The target is an RNase H type-1 domain-containing protein from Brassica, possibly just one domain of it.

Target sequence: MPEETTLCNTDAAWNPSSREAGLGWIFSTHETSTFQGSQFQTHVQSAIAAEALAVRAALTHAIHLGVIKIWLRSDSLGLIRAIASVSKPKNLHGILLDIEALSSSFSFCCFSFTPRESNGLADSVAKASLCNMNPLGPGPRNDSFSALWKFS

Starting minibinder: EVLMRFRPNMSPEEVKRQVRLVLRRLYEEDPDLDLDVDLIYPDGTIKHSELDRGDDDDDFDDFFESDDFRSFLDAIPGSNDEDAVFWLDFRRRQ

In silico complex, binder last:
């Protein structure tokens, strides 16, 4: 692993009924340092789209923090394979192009699969983002809700 | 599965250095790892290759000296499109 590489784990929690997602990501350097981020997102069409949005948000945040070397891990093997695909799935096309463009900001950029058993912190952050938007309801209710958590 | 991104402004030496560091990390985690390798060009061309670690190949010289990898390295600085993206995809062989 390149020196001074930031490790990043991403995950998303997607509610198929409400089409809402909580996005979560964890940065670490030197094995112990951590920063994290999360974002609530509406109108998310699928679980893999939610995962792709989490990757995009994490890369955007990393660039803002001045990270230049990143190794990003996701528990979505389908997403990892889609990032390098020349024939990008139409439902992911814009998100994947954004990911590709953002990756140009890094001198080292690597994506890899990680088992869900190893991705628990990112999962917890993602779930908290989804649950905090509806603290008392049986699930998310406001399908037009948008900007309250907009800090990325 | 591990996916690496390369840009046309990267020197062949820097590409090799990054690949070697990634391979060392992967083999530290699984010393008996056998890998399928896809060399992915910006036009969508994919060269399928394999990486079999030899007993004394700590620097992965057989892979780096292979015709497919050397051709991939030569194509990176030859690209006229600064937005072109080259990918290297390491997959566990099942």
């Amino acid at each position: 692993m390149p020196e001074e590489t930031t490790l990043c784990n991403t995950d998303a929690a997607w509610n198929p009924s409400s089409r809402e997602a909580g996005l979560g990501w964890i940065f670490s350097t030197h094995e112990t340092s951590t920063f994290q981020g999360s974002q609530f997102q509406t109108h998310v069409q699928s679980a893999i789209a939610a995962e792709a949005l989490a990757v995009r948000a994490a890369l955007t945040h990393a660039i803002h923090l001045g990270v230049i070397k990143i190794w990003l891990r996701s528990d979505s093997l389908g997403l990892i394979r889609a990032i390098a695909s020349v024939s990008k799935p139409k439902n992911l096309h814009g998100i994947l192009l954004d990911i590709e463009a953002l990756s140009s900001s890094f001198s080292f950029c690597c994506f890899s699969f990680t088992p869900r058993e190893s991705n628990g912190l990112a999962d917890s952050v993602a779930k908290a983002s989804l649950c905090n938007m509806n603290p008392l309801g049986p699930g998310p209710r406001n399908d037009s809700f948008s900007a309250l958590w907009k800090f990325s | 599965e591990v996916l690496m991104r390369f840009r046309p402004n990267m020197s062949p030496e820097e590409v090799k250095r990054q690949v070697r560091l990634v391979l060392r990390r992967l083999y530290e985690e699984d010393p008996d790892l056998d890998l399928d390798v896809d060399l992915i060009y910006p036009d969508g061309t994919i060269k399928h290759s394999e990486l079999d670690r030899g007993d004394d190949d700590d620097d992965f010289d057989d892979f780096f000296e292979s015709d497919d990898f050397r051709s991939f390295l030569d194509a990176i600085p030859g690209s006229n499109d600064e937005d072109a993206v080259f990918w290297l995809d390491f997959r566990r062989r099942q």

All structures and binding effects here are computed, and only experiments could confirm them.

Q: What does Leu3→Ile + Arg25→Phe do to the starting binder?

A: Predicted binding is about the same, so the starting design remains the parent, the best design so far. In the binder's first strand, Ile3 keeps leucine's backbone hydrogen bond to target Phe111 and its nonpolar contacts with Ile83, Ala84 and Phe111, and also reaches Ile80. In the first helix, Phe25 still lies against target Trp71 but no longer places a positive charge near Arg73. Both changes look chemically helpful, yet together they bring no clear benefit.

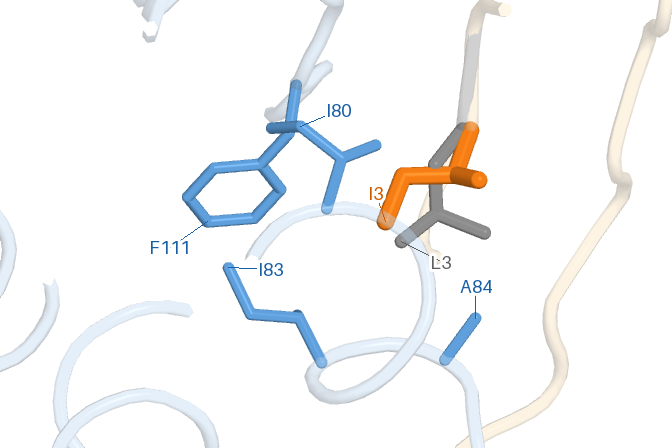
Leu3→Ile beside target Ile80, Ile83, Ala84 and Phe111, with the old side chain gray, the new one orange and target residues blue. Only one of the repeated predictions is pictured each time, with dashes for its possible hydrogen bonds; the text goes by what most predictions agree on, which may be fewer bonds.

Q: How does Gln18→Asn + Arg25→Tyr compare with the parent?

A: It is predicted to bind worse. Gln18, in the binder's first helix, hydrogen-bonds to the backbone of target Ser107 and rests against Phe108. Asparagine, one carbon shorter, keeps only the Phe108 contact. Tyr25 touches target Met1 and Trp71, and the like-charge pairings of binder Arg25 with target Arg73 and binder Arg17 with target Lys69 disappear. The lost hydrogen bond may outweigh that relief, though this variant cannot separate the substitutions.

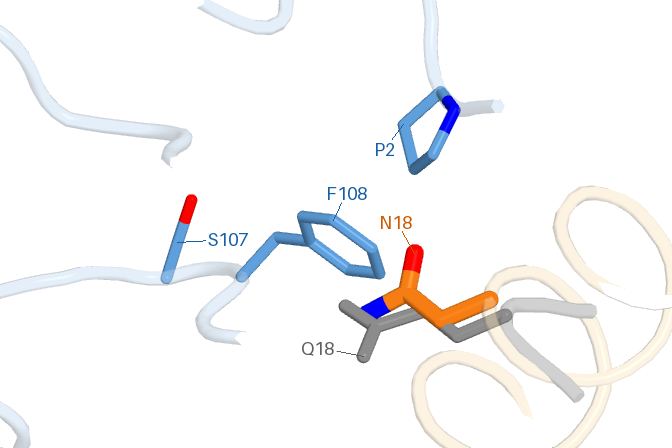
Gln18→Asn near target Pro2, Ser107 and Phe108.

Q: What happens with Leu21→Ala?

A: This is a predicted gain, and the variant becomes the parent. Like leucine, alanine at this first-helix position touches target Met1 and Pro2 and shares a backbone hydrogen bond with Met1. The unchanged contacts do not explain the gain, though a small side chain may fit more easily against the target's N-terminus.

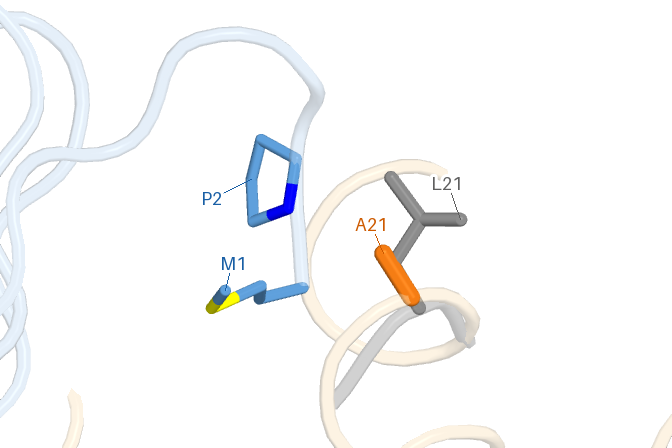
Leu21→Ala beside target Met1 and Pro2.

Q: What does Gln18→Asn do on its own?

A: It gives a predicted loss against the new parent. Asn18 again touches target Phe108 without bonding to Ser107, and binder Arg7 loses its close packing with target Ser104. With the substitution isolated, the likely reading is that the amide needs glutamine's length to reach the target backbone.

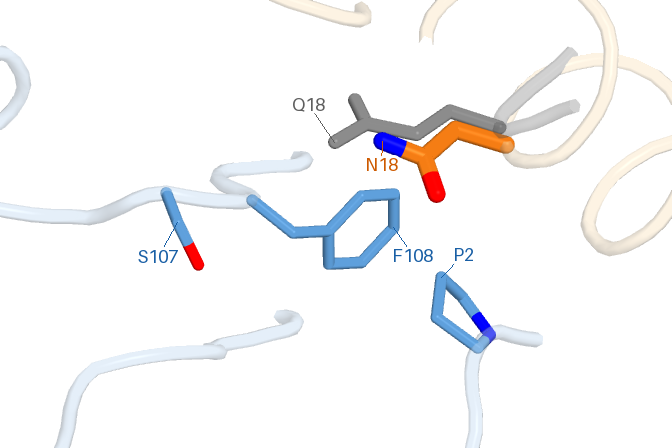
Gln18→Asn with target Pro2, Ser107 and Phe108.

Q: How does Ala21→Asp + Asp59→Ala fare?

A: By the model, it is less likely to bind. Asp21 keeps the backbone hydrogen bond to target Met1 and the contact with Pro2, but no longer nestles against Met1. A carboxylate plausibly suits these nonpolar neighbors poorly. Binder position 59 is in a loop with no lasting target contact either way, although an indirect effect is possible.

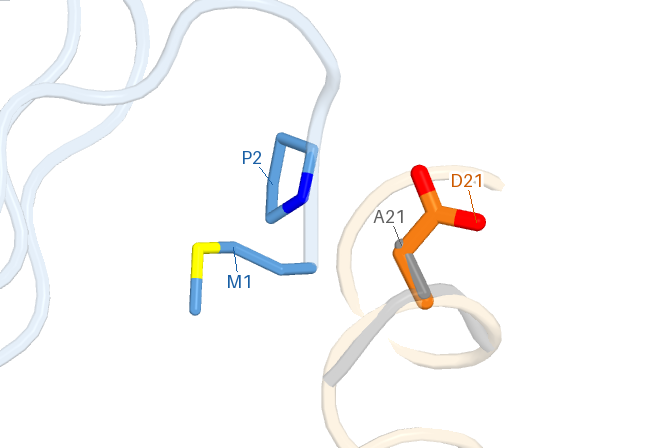
Ala21→Asp next to target Met1 and Pro2.

Q: What is the effect of Val2→Met?

A: The predicted loss is large. Val2, in the binder's first strand, sits against target Trp71 and Ser112, and methionine keeps both while adding Cys110. The contacts alone do not account for the drop. Valine's compact, beta-branched shape favors a strand, and may hold this segment in place better than a long, flexible side chain.

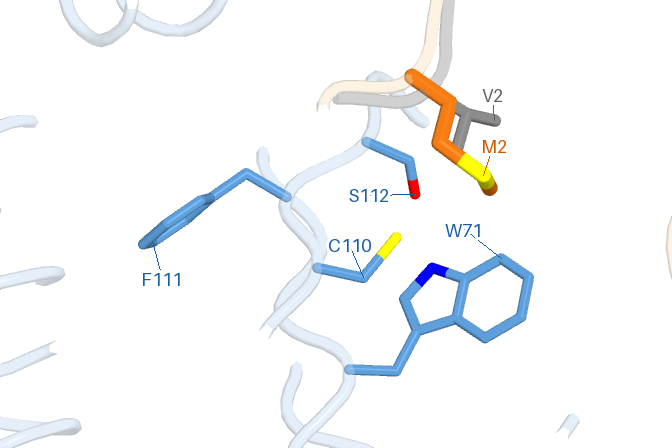
Val2→Met among target Trp71, Cys110, Phe111 and Ser112.

Q: What about Val22→Thr?

A: Predicted binding is essentially unchanged, and the parent stays. Val22, in the binder's first helix, meets the aromatic rings of target Trp71 and Phe108. Threonine swaps a methyl for a hydroxyl and keeps only the Trp71 contact. Its nearly identical size may be why it is tolerated.

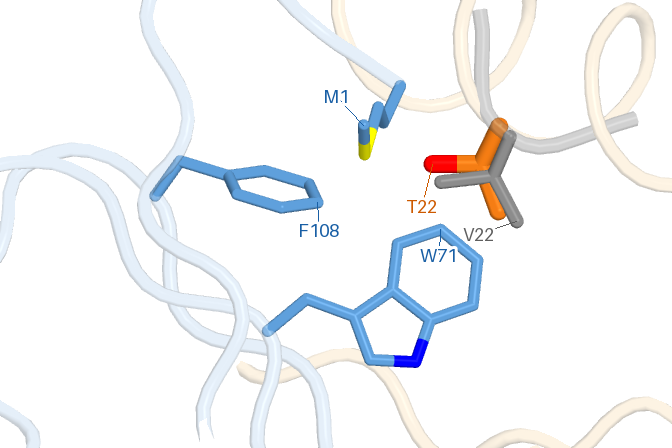
Val22→Thr near target Met1, Trp71 and Phe108.

Q: What comes of Gln18→Asn + Phe60→Ile?

A: The variant is predicted to bind worse. Asn18 once more lacks the hydrogen bond to target Ser107, and binder Glu1 loses touch with target Leu77. Neither residue at binder loop position 60 engages the target steadily. Since Gln18→Asn alone is already unfavorable, it probably accounts for much of this result.

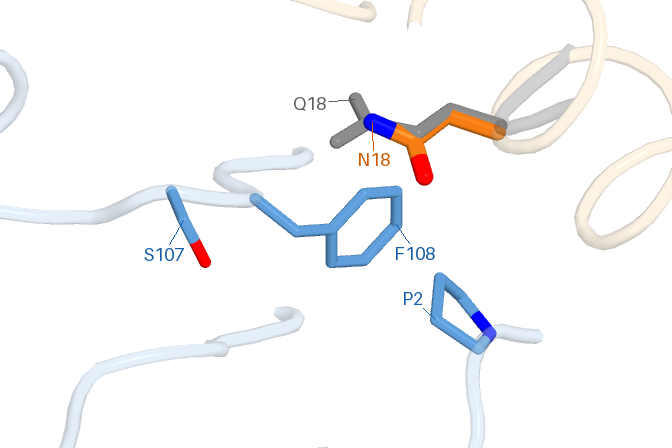
Gln18→Asn alongside target Pro2, Ser107 and Phe108.

Q: How does the binder respond to Leu26→Gln?

A: It is predicted to bind better, so Gln26 joins Ala21 in the parent. Leu26, in the first helix, only grazes target Trp71, and glutamine makes no persistent target contact, so no new interaction explains the gain. A polar side chain may simply be more comfortable at the rim of the interface.

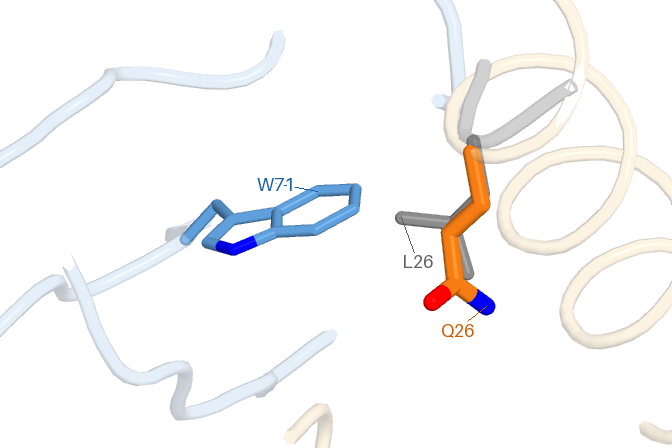
Leu26→Gln near target Trp71.

Q: What does Val22→Ile change?

A: It brings a predicted loss. Isoleucine preserves the contacts with target Trp71 and Phe108, but neighboring binder Ala21 loses its contact with target Pro2. The extra carbon may nudge the helix away from a snug fit.

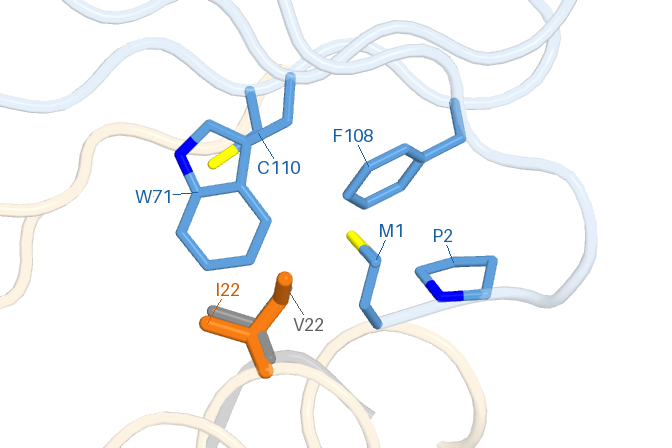
Val22→Ile among target Met1, Pro2, Trp71, Phe108 and Cys110.

Q: What follows from Leu3→Lys + Met4→Glu?

A: The variant is far less likely to bind, by the model, which cannot place it reliably on the target. In the parent's first strand, Leu3 covers target Ile83, Ala84 and Phe111, while Met4 brushes Phe108, Cys109 and Cys110. Burying charges against this largely nonpolar surface is probably costly, though neither substitution can be singled out.

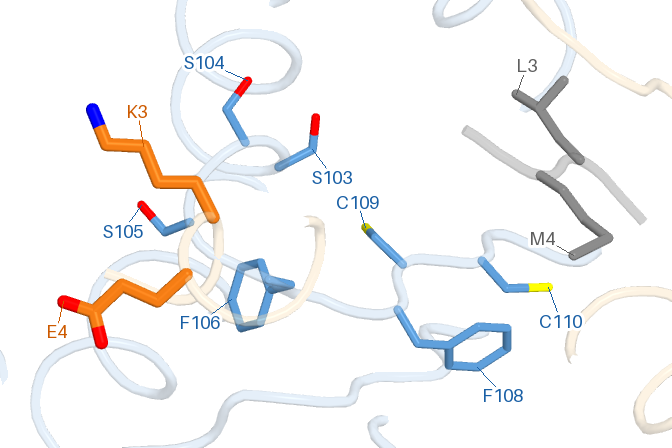
Leu3→Lys + Met4→Glu laid onto the parent's pose, near target Ser103, Ser104, Phe108, Cys109 and Cys110.

Q: Where does Arg25→Ala + Arg91→Phe stand against the parent?

A: It is predicted to bind worse. Alanine removes the like charge near target Arg73 and still touches Trp71, but gives up the contact that Arg25 makes with target Met1 in this parent. In the binder's fourth strand, Arg91 just skims target Arg81, whereas Phe91 has no stable contact. The long side chain at 25 may be useful despite its charge, but either substitution could be responsible.

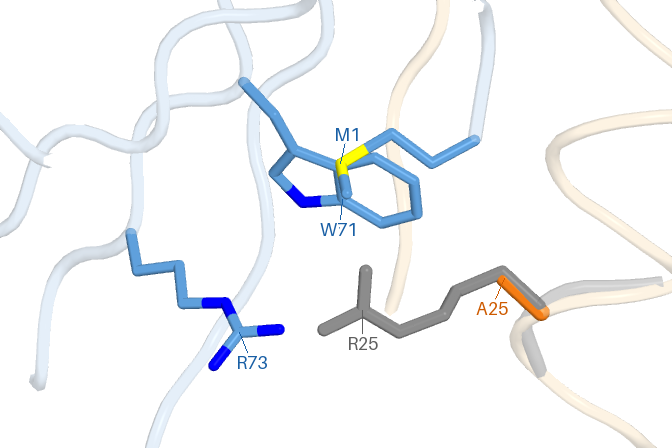
Arg25→Ala beside target Met1, Trp71 and Arg73.

Q: How does Val22→Phe turn out?

A: It causes a large predicted loss. Phe22 touches target Trp71 but not Phe108, and binder Ala21 loses its hydrogen bond to target Met1 along with its contacts to Met1 and Pro2. The series suggests a size limit: threonine is tolerated, isoleucine disturbs the neighboring residue, and phenylalanine detaches it.

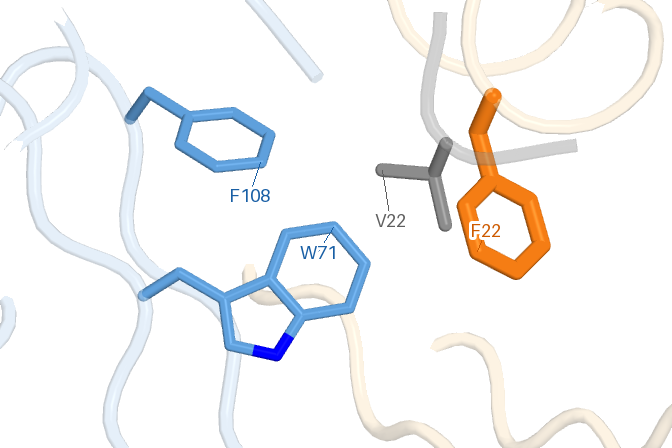
Val22→Phe with target Trp71 and Phe108.

Q: What is the result of Arg7→Tyr + Asp43→Val?

A: This variant is predicted to bind far worse. Both positions are in binder loops. Tyr7 retains arginine's contact with target Ser104 and the hydrogen bond to its backbone, while position 43 has no regular target partner before or after. Elsewhere, binder Val2 separates from target Trp71. That hints at a wider shift, but the local contacts leave the size of the loss unexplained.

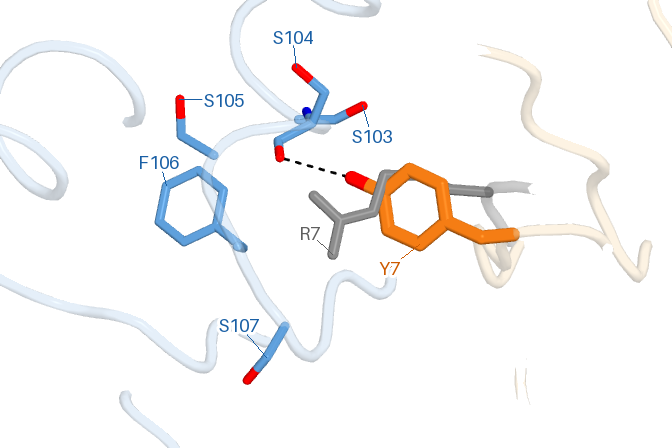
Arg7→Tyr beside the target stretch from Ser103 to Ser107.

Q: What happens with Leu3→Pro + Gln18→Glu?

A: The predicted loss is large, and no dependable bound arrangement emerges. Leu3 pairs with the backbone of target Phe111, and proline, which lacks an amide hydrogen and fits strands poorly, would be expected to disrupt that pairing. Charged glutamate likewise cannot donate glutamine's hydrogen bond to the backbone of target Ser107. Either or both could be the cause.

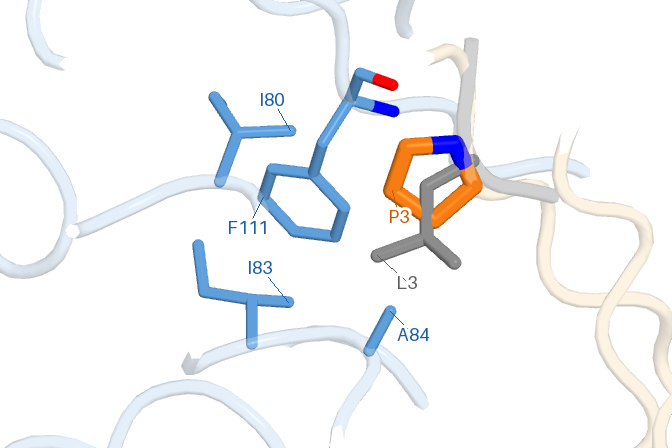
Leu3→Pro near target Ile80, Ile83, Ala84 and Phe111.

Q: How does Glu1→Ala + Tyr41→Gln compare?

A: It is about as likely to bind as the parent, by the model, and is not kept. At the binder's N-terminus, Ala1 loses the salt bridge to target Arg81 and the contacts with Leu77, Ile80 and Arg81, retaining the backbone hydrogen bond to Phe113. Position 41, in the binder's second strand, has no sustained target contact in either form. The salt bridge appears dispensable, unless Gln41 compensates indirectly.

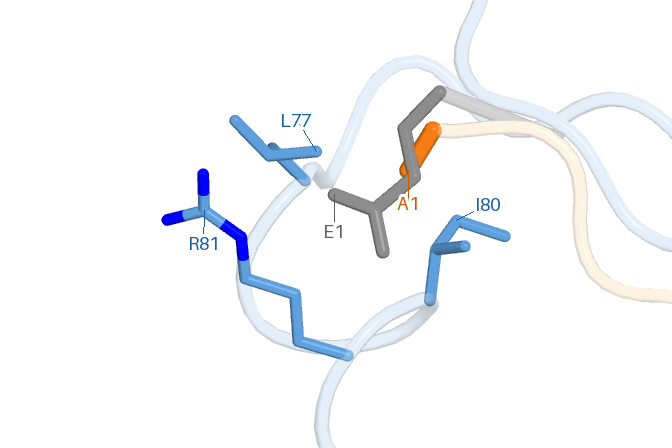
Glu1→Ala beside target Leu77, Ile80 and Arg81.

Q: What does Glu1→Met + Arg5→Val do?

A: It yields a predicted gain, and both substitutions are kept. Binder Met1 gives up the salt bridge but still lies along target Leu77, Ile80 and Arg81 and bonds to the Phe113 backbone. In the first strand, Val5 trades arginine's contacts and hydrogen bonds with target Ser103 and Ser104, plus its backbone bond to Cys109, for packing against Cys109. Binder Arg7 shifts its hydrogen bond from the backbone of target Ser104 to that of Glu100, which binder Trp87 now touches too. Methionine may better match the nonpolar part of the target helix, and valine may steady the strand, but their contributions cannot be separated.

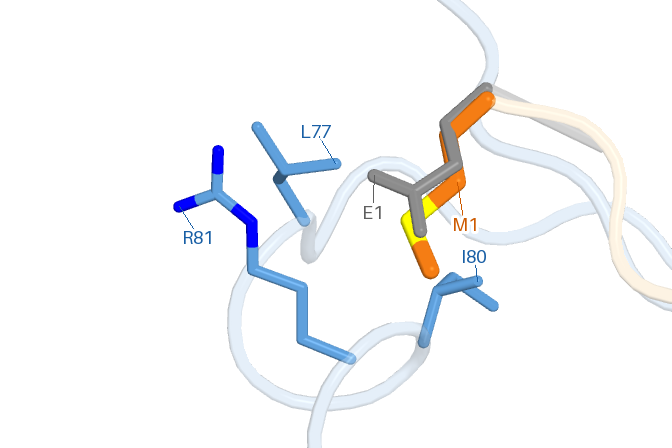
Glu1→Met beside target Leu77, Ile80 and Arg81.

The best design overall carries Glu1→Met + Arg5→Val + Leu21→Ala + Leu26→Gln. It is predicted to bind far better than the starting binder, with a confidently modelled interface.

Final sequence: MVLMVFRPNMSPEEVKRQVRAVLRRQYEEDPDLDLDVDLIYPDGTIKHSELDRGDDDDDFDDFFESDDFRSFLDAIPGSNDEDAVFWLDFRRRQ

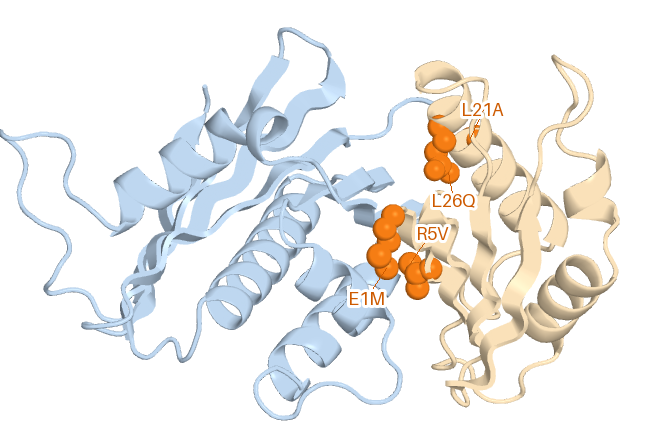
The final complex, with the target pale blue, the binder pale orange and side chains that differ from the start as orange spheres.

The predictions favor a binder whose N-terminal segment pairs with the backbone of target Phe111 and Phe113 and presents nonpolar side chains: compact valine at 2, leucine or possibly isoleucine at 3, and methionine at 1 together with valine at 5. Binder Trp87 helps Leu3 cover target Ile83, Ala84 and Phe111, while binder Arg7 and Val85 meet target Glu100, though none of these supporting residues is tested alone.

In the binder's first helix, they favor glutamine at 18 to reach target Ser107, alanine at 21 against the target's N-terminus, a valine-sized residue at 22 against target Trp71 and Phe108, perhaps a large side chain at 25, and polar glutamine at 26. They disfavor methionine at 2, a shorter amide at 18 and extra bulk at 22. On the less certain evidence of paired substitutions, they also argue against charges at 3 and 4, proline at 3, tyrosine at 7 and acidic residues at 18 or 21.